# Side-chain swaps in a minibinder against sarcosine oxidase subunit gamma

Target, sarcosine oxidase subunit gamma from Actinomycetes: MSPLAGFDGVADGRLRVREVPFLRQTNVRADPDRVPSSLGLRLPVEPGTWLRSGEADVLWLGPDEWLVIGDADLPRSEDMAVTDVSAQRTTLLVAGPGARDLLAHGCSLDLHPSVFGPGRCAQTMLARAQVILVAREDDEFRVLVRASFARYLADWIIDAAVDY

Starting binder: SFEERRAERYKRYAERMKKFLKEKGEKVGFTEEELEELKQIADNPDKLEEYFSLPAFQEVLKHILR

Predicted complex (target, then binder):
């Protein structure tokens, strides 16, 4: 089922890496000015941000596009396109005091906490894979990678982590 | 239709983007290469979504999506 079956991850004093399997993921496209009043979900409007809304994290992907991670009640509407994309990306957790340094080896974004702290997300490259990078509390990151690149990226992370 | 309304919205974003770049583009601190790319993007609203992840474009969006 998961492209990362058999991935043991990393766990040491500076770095924790593991798969977060089976996350429900829903793509939402909507005109932010015409979102139905029946929508029980808050949509972040500032570029490169995410927020928690109920049981879901909602990531800004564009001026009219969001990724909802987790369970949410998303009503049918002519003003909103809702698509299950749970199979498109695998999620890796990368956390710990060494997480930013590890990610910086494969990512050109400024990952300093004052620029990329909790509540930020970005579509970027990590090594040779397109990812969505999500900054959470306590130096915890989610890396959402296209399923076809998940094994590649997991292997890259393991190799990079050997030097820490 | 939803798709037609989206196309109209992207045209509005592109028009706001052109105005913003003309009036304030140099003041924001974009490089010459960034300004040239952003102007090309604004001239092609049908493909705007291809650039949502571009940092320079996201900086422009902060100014036009009030």
């Amino acid at each position: 089922m998961s492209p990362l079956a058999g991935f043991d991850g990393v766990a040491d004093g500076r770095l924790r890496v593991r798969e977060v399997p089976f996350l429900r993921q829903t793509n939402v496209r909507a005109d932010p000015d015409r979102v139905p009043s029946s929508l029980g979900l808050r949509l972040p409007v500032e570029p490169g941000t995410w927020l928690r809304s109920g049981e879901a994290d909602v990531l800004w992907l564009g001026p009219d596009e969001w990724l909802v991670i987790g369970d949410a009640d998303l009503p049918r509407s002519e003003d909103m396109a809702v698509t299950d994309v749970s199979a498109q990306r695998t999620t890796l957790l990368v956390a710990g005091p060494g997480a930013r340094d590890l990610l910086a080896h494969g990512c050109s974004l400024d990952l300093h906490p004052s620029v990329f702290g909790p509540g930020r997300c970005a579509q970027t490259m990590l090594a040779r894979a397109q990812v969505i990078l999500v900054a959470r509390e306590d130096d915890e990151f989610r890396v959402l990678v296209r399923a076809s690149f998940a094994r590649y990226l997991a292997d890259w992370i393991i190799d990079a982590a050997v030097d820490y | 239709s939803f798709e037609e309304r989206r196309a109209e919205r992207y045209k509005r974003y592109a028009e706001r983007m052109k105005k913003f770049l003309k009036e304030k583009g140099e003041k924001v601190g974009f490089t010459e290469e960034e300004l040239e790319e952003l102007k090309q993007i604004a001239d092609n609203p049908d493909k705007l979504e291809e650039y949502f992840s571009l940092p320079a474009f996201q900086e422009v969006l902060k100014h036009i999506l009030r």

Nothing was measured in the laboratory; all structures and effects on binding were predicted by a model.

## The first helix and the loop at position 52

Step 1 made two swaps in the starting design, the initial template: R9I and F52Q. Binder R9, in the first helix, had formed salt bridges with target D31 and D64, while F52, in a loop, had rested against target G62 and P63. The predicted verdict was sharply reduced binding. The variant could not be placed reliably on the target. It had lost both a positive charge and an aromatic ring, and either might have mattered.

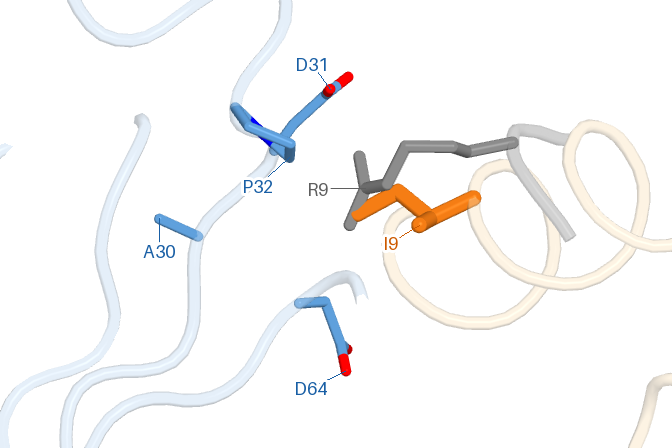
R9I near target D31, P32 and D64, with the old side chain gray, the new one orange and target residues blue. These views use one predicted model apiece and draw its polar contacts as dashes; the text goes by what most predictions agree on, which may be fewer bonds.

Step 2 tested R9L alone, replacing the partner of target D31 and D64. In the model, this appeared to compromise binding severely, and no dependable pose emerged. Leucine probably failed because it offered the two carboxylates neither charge nor hydrogen bonds.

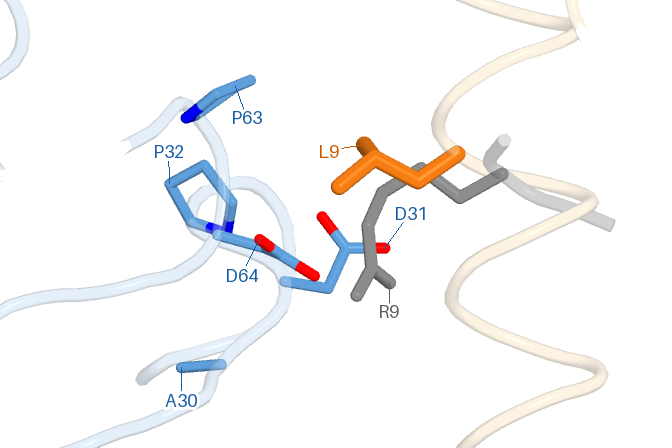
R9L with target D31, P63 and D64.

Step 3 changed the same salt-bridging arginine through R9H. The variant was predicted to be a far worse binder than the template, with its placement unresolved. Histidine is polar, but it is shorter and mostly uncharged at neutral pH, which likely made it a poor substitute.

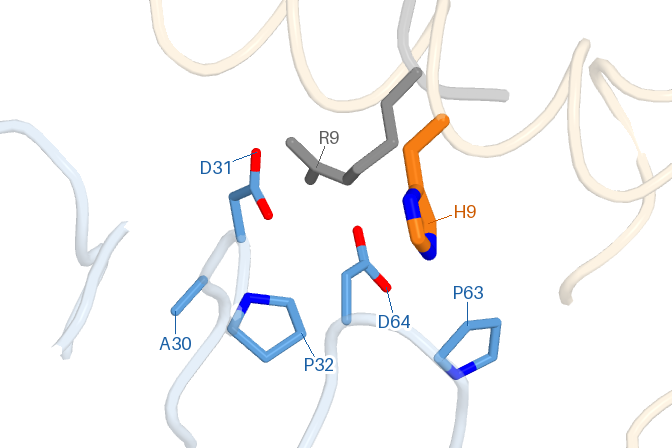
R9H beside target D31, P32 and D64.

Step 4 introduced F2L near the start of the first helix, where phenylalanine had touched target R29, A30, D79, M80 and A81. With it in place, the binder was expected to bind better, and this became the template. L2 kept only D79 and A81. The contacts did not explain the gain, though a smaller, more flexible side chain may have fitted more easily.

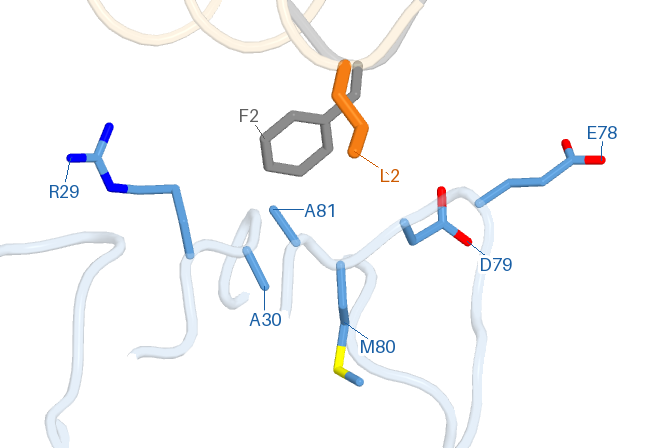
F2L among target R29, A30 and E78 to A81.

Step 5 tried R9Y, again at the arginine paired with target D31 and D64. The computed verdict was greatly reduced binding, without a trustworthy pose. Tyrosine can donate a hydrogen bond, but that apparently could not replace a charged group between two aspartates.

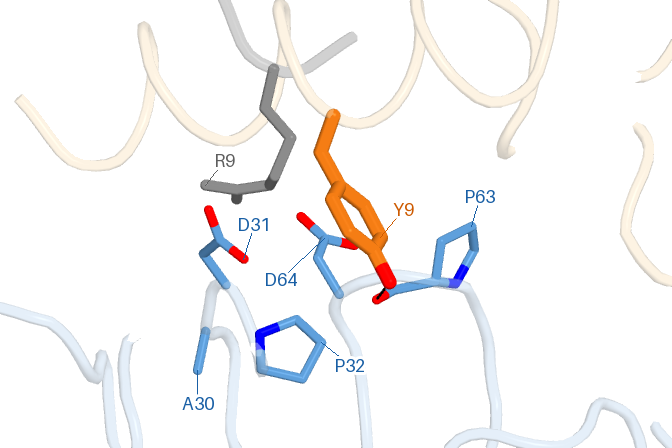
R9Y next to target D31, P63 and D64.

## The loop and third helix around target W60 to P63

Step 6 applied F52W to the binder ring lying against target G62 and P63. The swap appeared to boost predicted binding and was carried forward. W52 touched the same residues; elsewhere, binder R9 gained contact with target P32 and binder L61 lost target P63. The broader indole may have covered the glycine backbone and proline ring more fully.

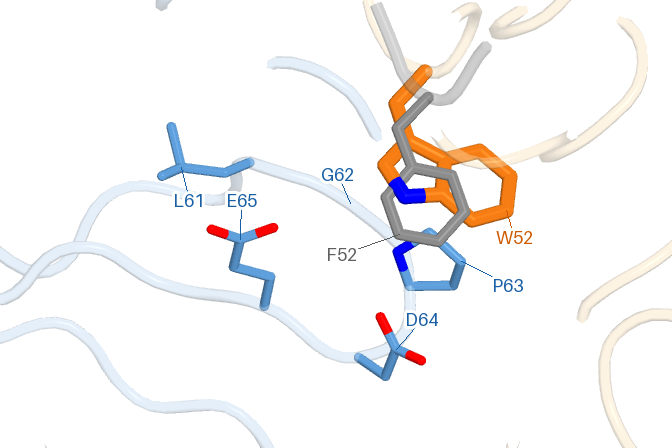
F52W against target L61 to E65.

Step 7 combined S53L and Q58I. Binder S53, in the loop, had touched target Q123, and Q58, in the third helix, had met target P47 and W60. The variant was modelled as a much poorer binder than the template. L53 kept Q123 and added target T124, whereas I58 held W60 but lost P47. Leucine may have crowded a polar spot, or branched isoleucine may have lacked glutamine's reach; the effects were not separated.

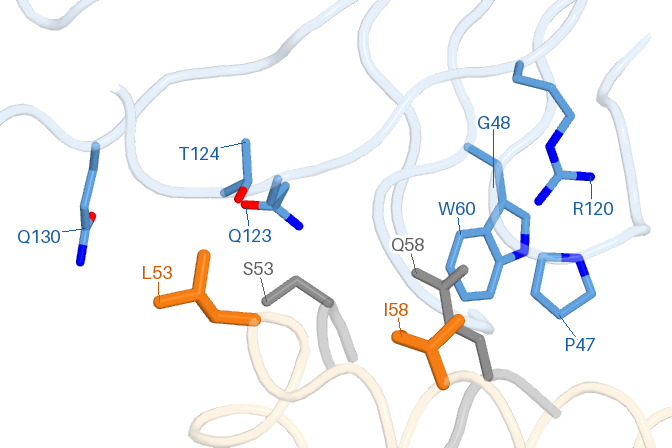
Q58I and S53L with target P47, W60, Q123 and T124.

## The charged contacts near target R29 to R34

Step 8 made the swap R5Q. In this template, binder R5 had formed salt bridges with target D31 and D79 while lying against the like-charged target R34. With glutamine there, predicted binding was weaker. Q5 only grazed R34 and D79; binder L61 regained target P63, and binder R9 lost target P32. Losing the salt bridges probably outweighed any relief from repulsion.

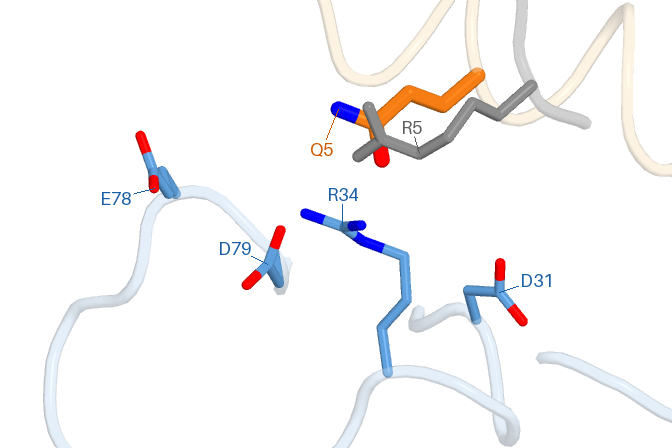
R5Q among target D31, R34, E78 and D79.

Step 9 paired R12Y with E49D. Binder R12 had only brushed target D33, and E49, in the loop, had formed a salt bridge with target R29. The predicted verdict was much weaker binding, and the complex had no reliable arrangement. Aspartate kept the charge but shortened the reach, while tyrosine brought an uncharged ring near an acidic loop. Neither could be singled out.

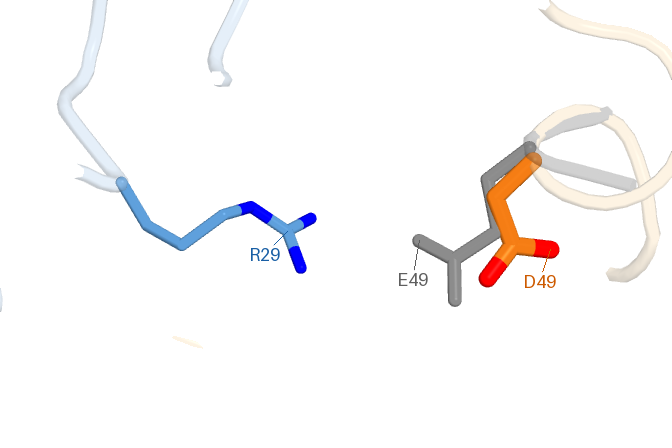
E49D near target R29, with the variant laid onto the earlier design's pose.

Step 10 tested R9K, where arginine had bridged target D31 and D64 and touched P32. According to the model, even this conservative swap appeared to compromise binding severely, leaving the pose uncertain. Charge alone was therefore insufficient. Arginine's flat guanidinium group probably supplied a reach and hydrogen-bond geometry that lysine could not match.

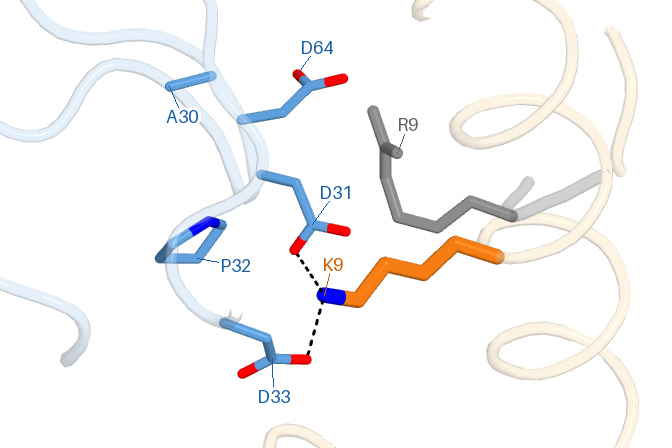
R9K with target D31, P32, D33 and D64.

Step 11 joined R9A and R12Y, replacing the binder's link to target D31, P32 and D64 and its faint contact with D33. The variant was computed to be a far worse binder than the template and could not be positioned with confidence. Given the earlier single swaps, losing R9 was a likely explanation, so little was learned about Y12.

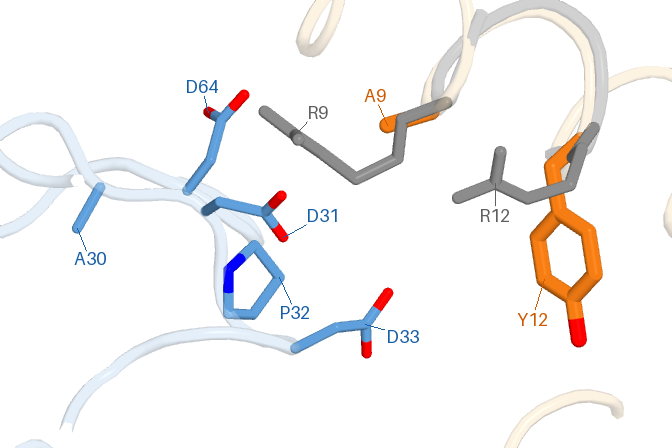
R9A and R12Y near target D31, D33 and D64, with the variant laid onto the earlier design's pose.

## The surface around target P63 and its margins

Step 12 introduced F57L in the third helix, where phenylalanine had made no lasting contact with the target. With leucine in place, the binder was expected to bind better, and the swap entered the template. L57 made no lasting contact either, so the interface offered no explanation. A change in the binder's own packing was one possibility.

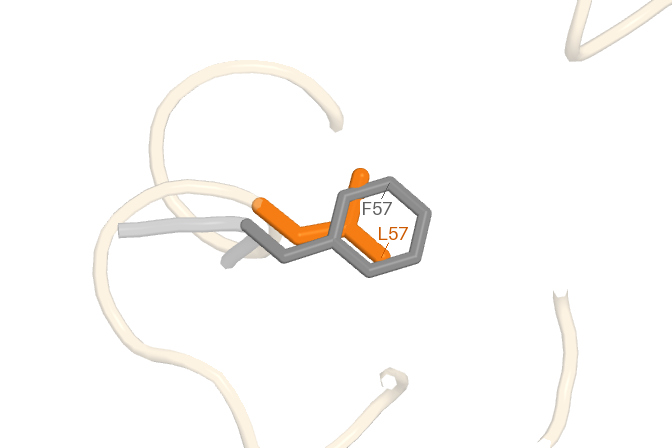
F57L, with no target residue close enough to be drawn.

Step 13 combined Y13W and E49S. Binder Y13 had leaned on target P63, and E49 had paired with target R29. The computed verdict was improved binding, and both swaps were kept. W13 spread across target P32, P63 and D64, while S49 had no persistent partner. Binder L2, W52 and L61 gained contacts with target A81, L61 and P63, respectively, although binder R9 lost its salt bridge to D31. The indole's wider coverage of the prolines may have helped, but neither swap was tested alone.

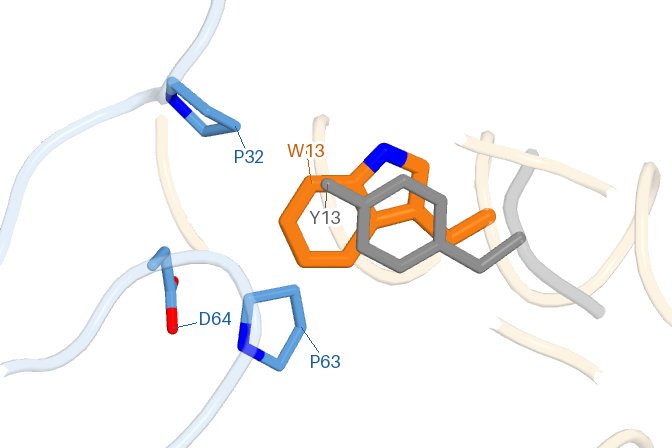
Y13W against target P32, P63 and D64.

Step 14 applied R5Q together with R16K. Binder R5 had formed a salt bridge with target D79 and a hydrogen bond to the E78 backbone, close to R34; binder R16 had no stable partner. In the prediction, the pair appeared roughly neutral, and the template was unchanged. Q5 just reached R34, and K16 remained unengaged. R5 no longer bridged D31 as it had in step 8, which perhaps made it cheaper to replace.

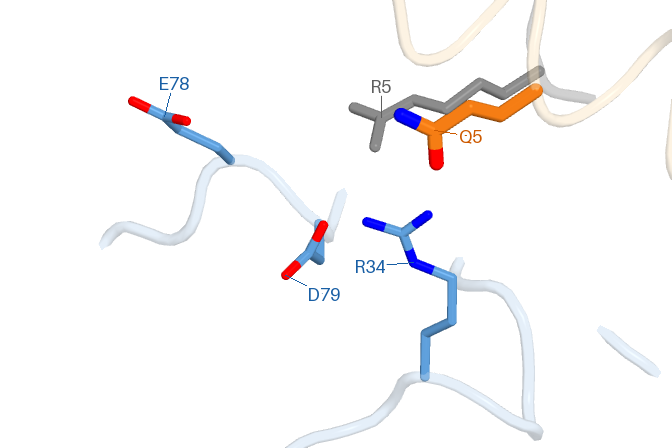
R5Q beside target R34, E78 and D79.

Step 15 tried W52I, replacing the indole that covered target L61, G62 and P63. The variant was predicted to be a worse binder than the template. I52 touched target W60, G62 and P63. Binder R12 and R16 gained salt bridges with target D33, and binder L48 reached P63, but binder S53 and Q58 lost target Q123 and W60, respectively. The smaller, branched side chain may have let the binder shift into a less favorable fit.

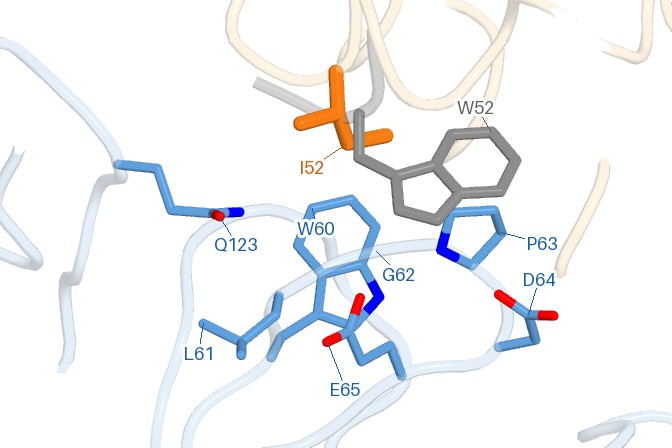
W52I with target W60 to E65 and Q123.

Step 16 tested R5Q alone, where arginine had engaged target D79 and the E78 backbone beside R34. With this swap, the binder was expected to bind about as well, and the template stood. Q5 formed a hydrogen bond with R34. Exchanging a repulsion for this bond may have offset the lost contacts, a balance evidently not reached in the template of step 8.

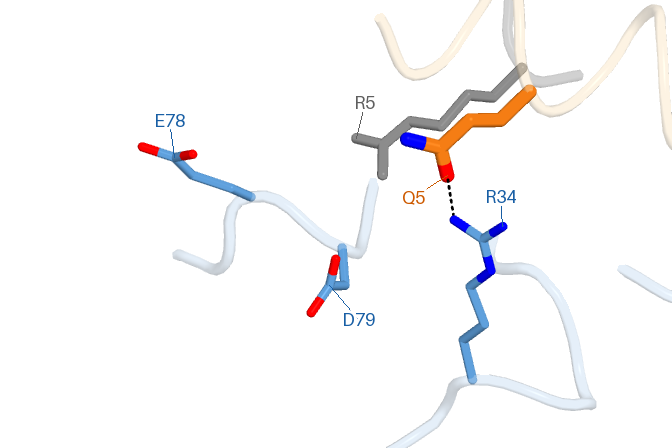
R5Q facing target R34, E78 and D79.

## What the predictions favored

The best design carried F2L, Y13W, E49S, F52W and F57L. It had a confidently modelled interface and was predicted to bind far better than the start.

Final binder: SLEERRAERYKRWAERMKKFLKEKGEKVGFTEEELEELKQIADNPDKLSEYWSLPALQEVLKHILR

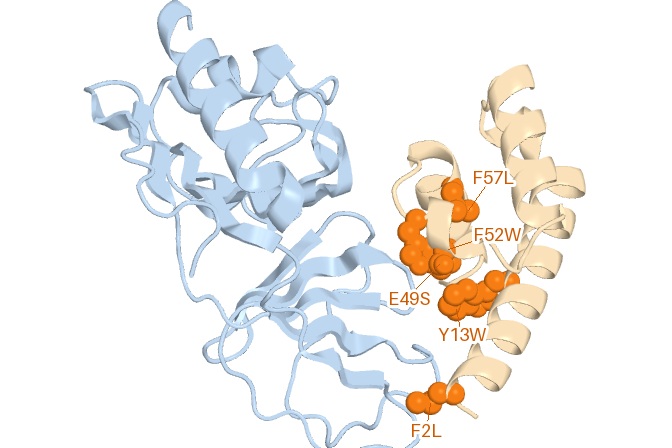
The whole final complex, with the target pale blue, the binder pale orange and side chains that differ from the start as orange spheres.

Above all, the predictions favored arginine at binder position 9, facing target D31 and D64; every variant lacking it, even with lysine, lost a reliable pose. Its final salt bridge was to D64, which also took a hydrogen bond from binder Y10.

Around target P63, they favored broad aromatic surfaces. Tryptophan at binder position 52 outperformed phenylalanine and isoleucine, and W13 arrived in a favorable pair with S49, despite the lost salt bridge to target R29. Binder L61 and L65 completed this nonpolar patch. Leucine was preferred to phenylalanine at position 2, against target E78 to A81, and at position 57, away from the target.

Position 5 accepted arginine or glutamine in the last template, although glutamine had been costly earlier. The changes to avoid were replacing R9, putting a small branched residue such as isoleucine at 52, and making the paired swaps S53L with Q58I or R12Y with E49D.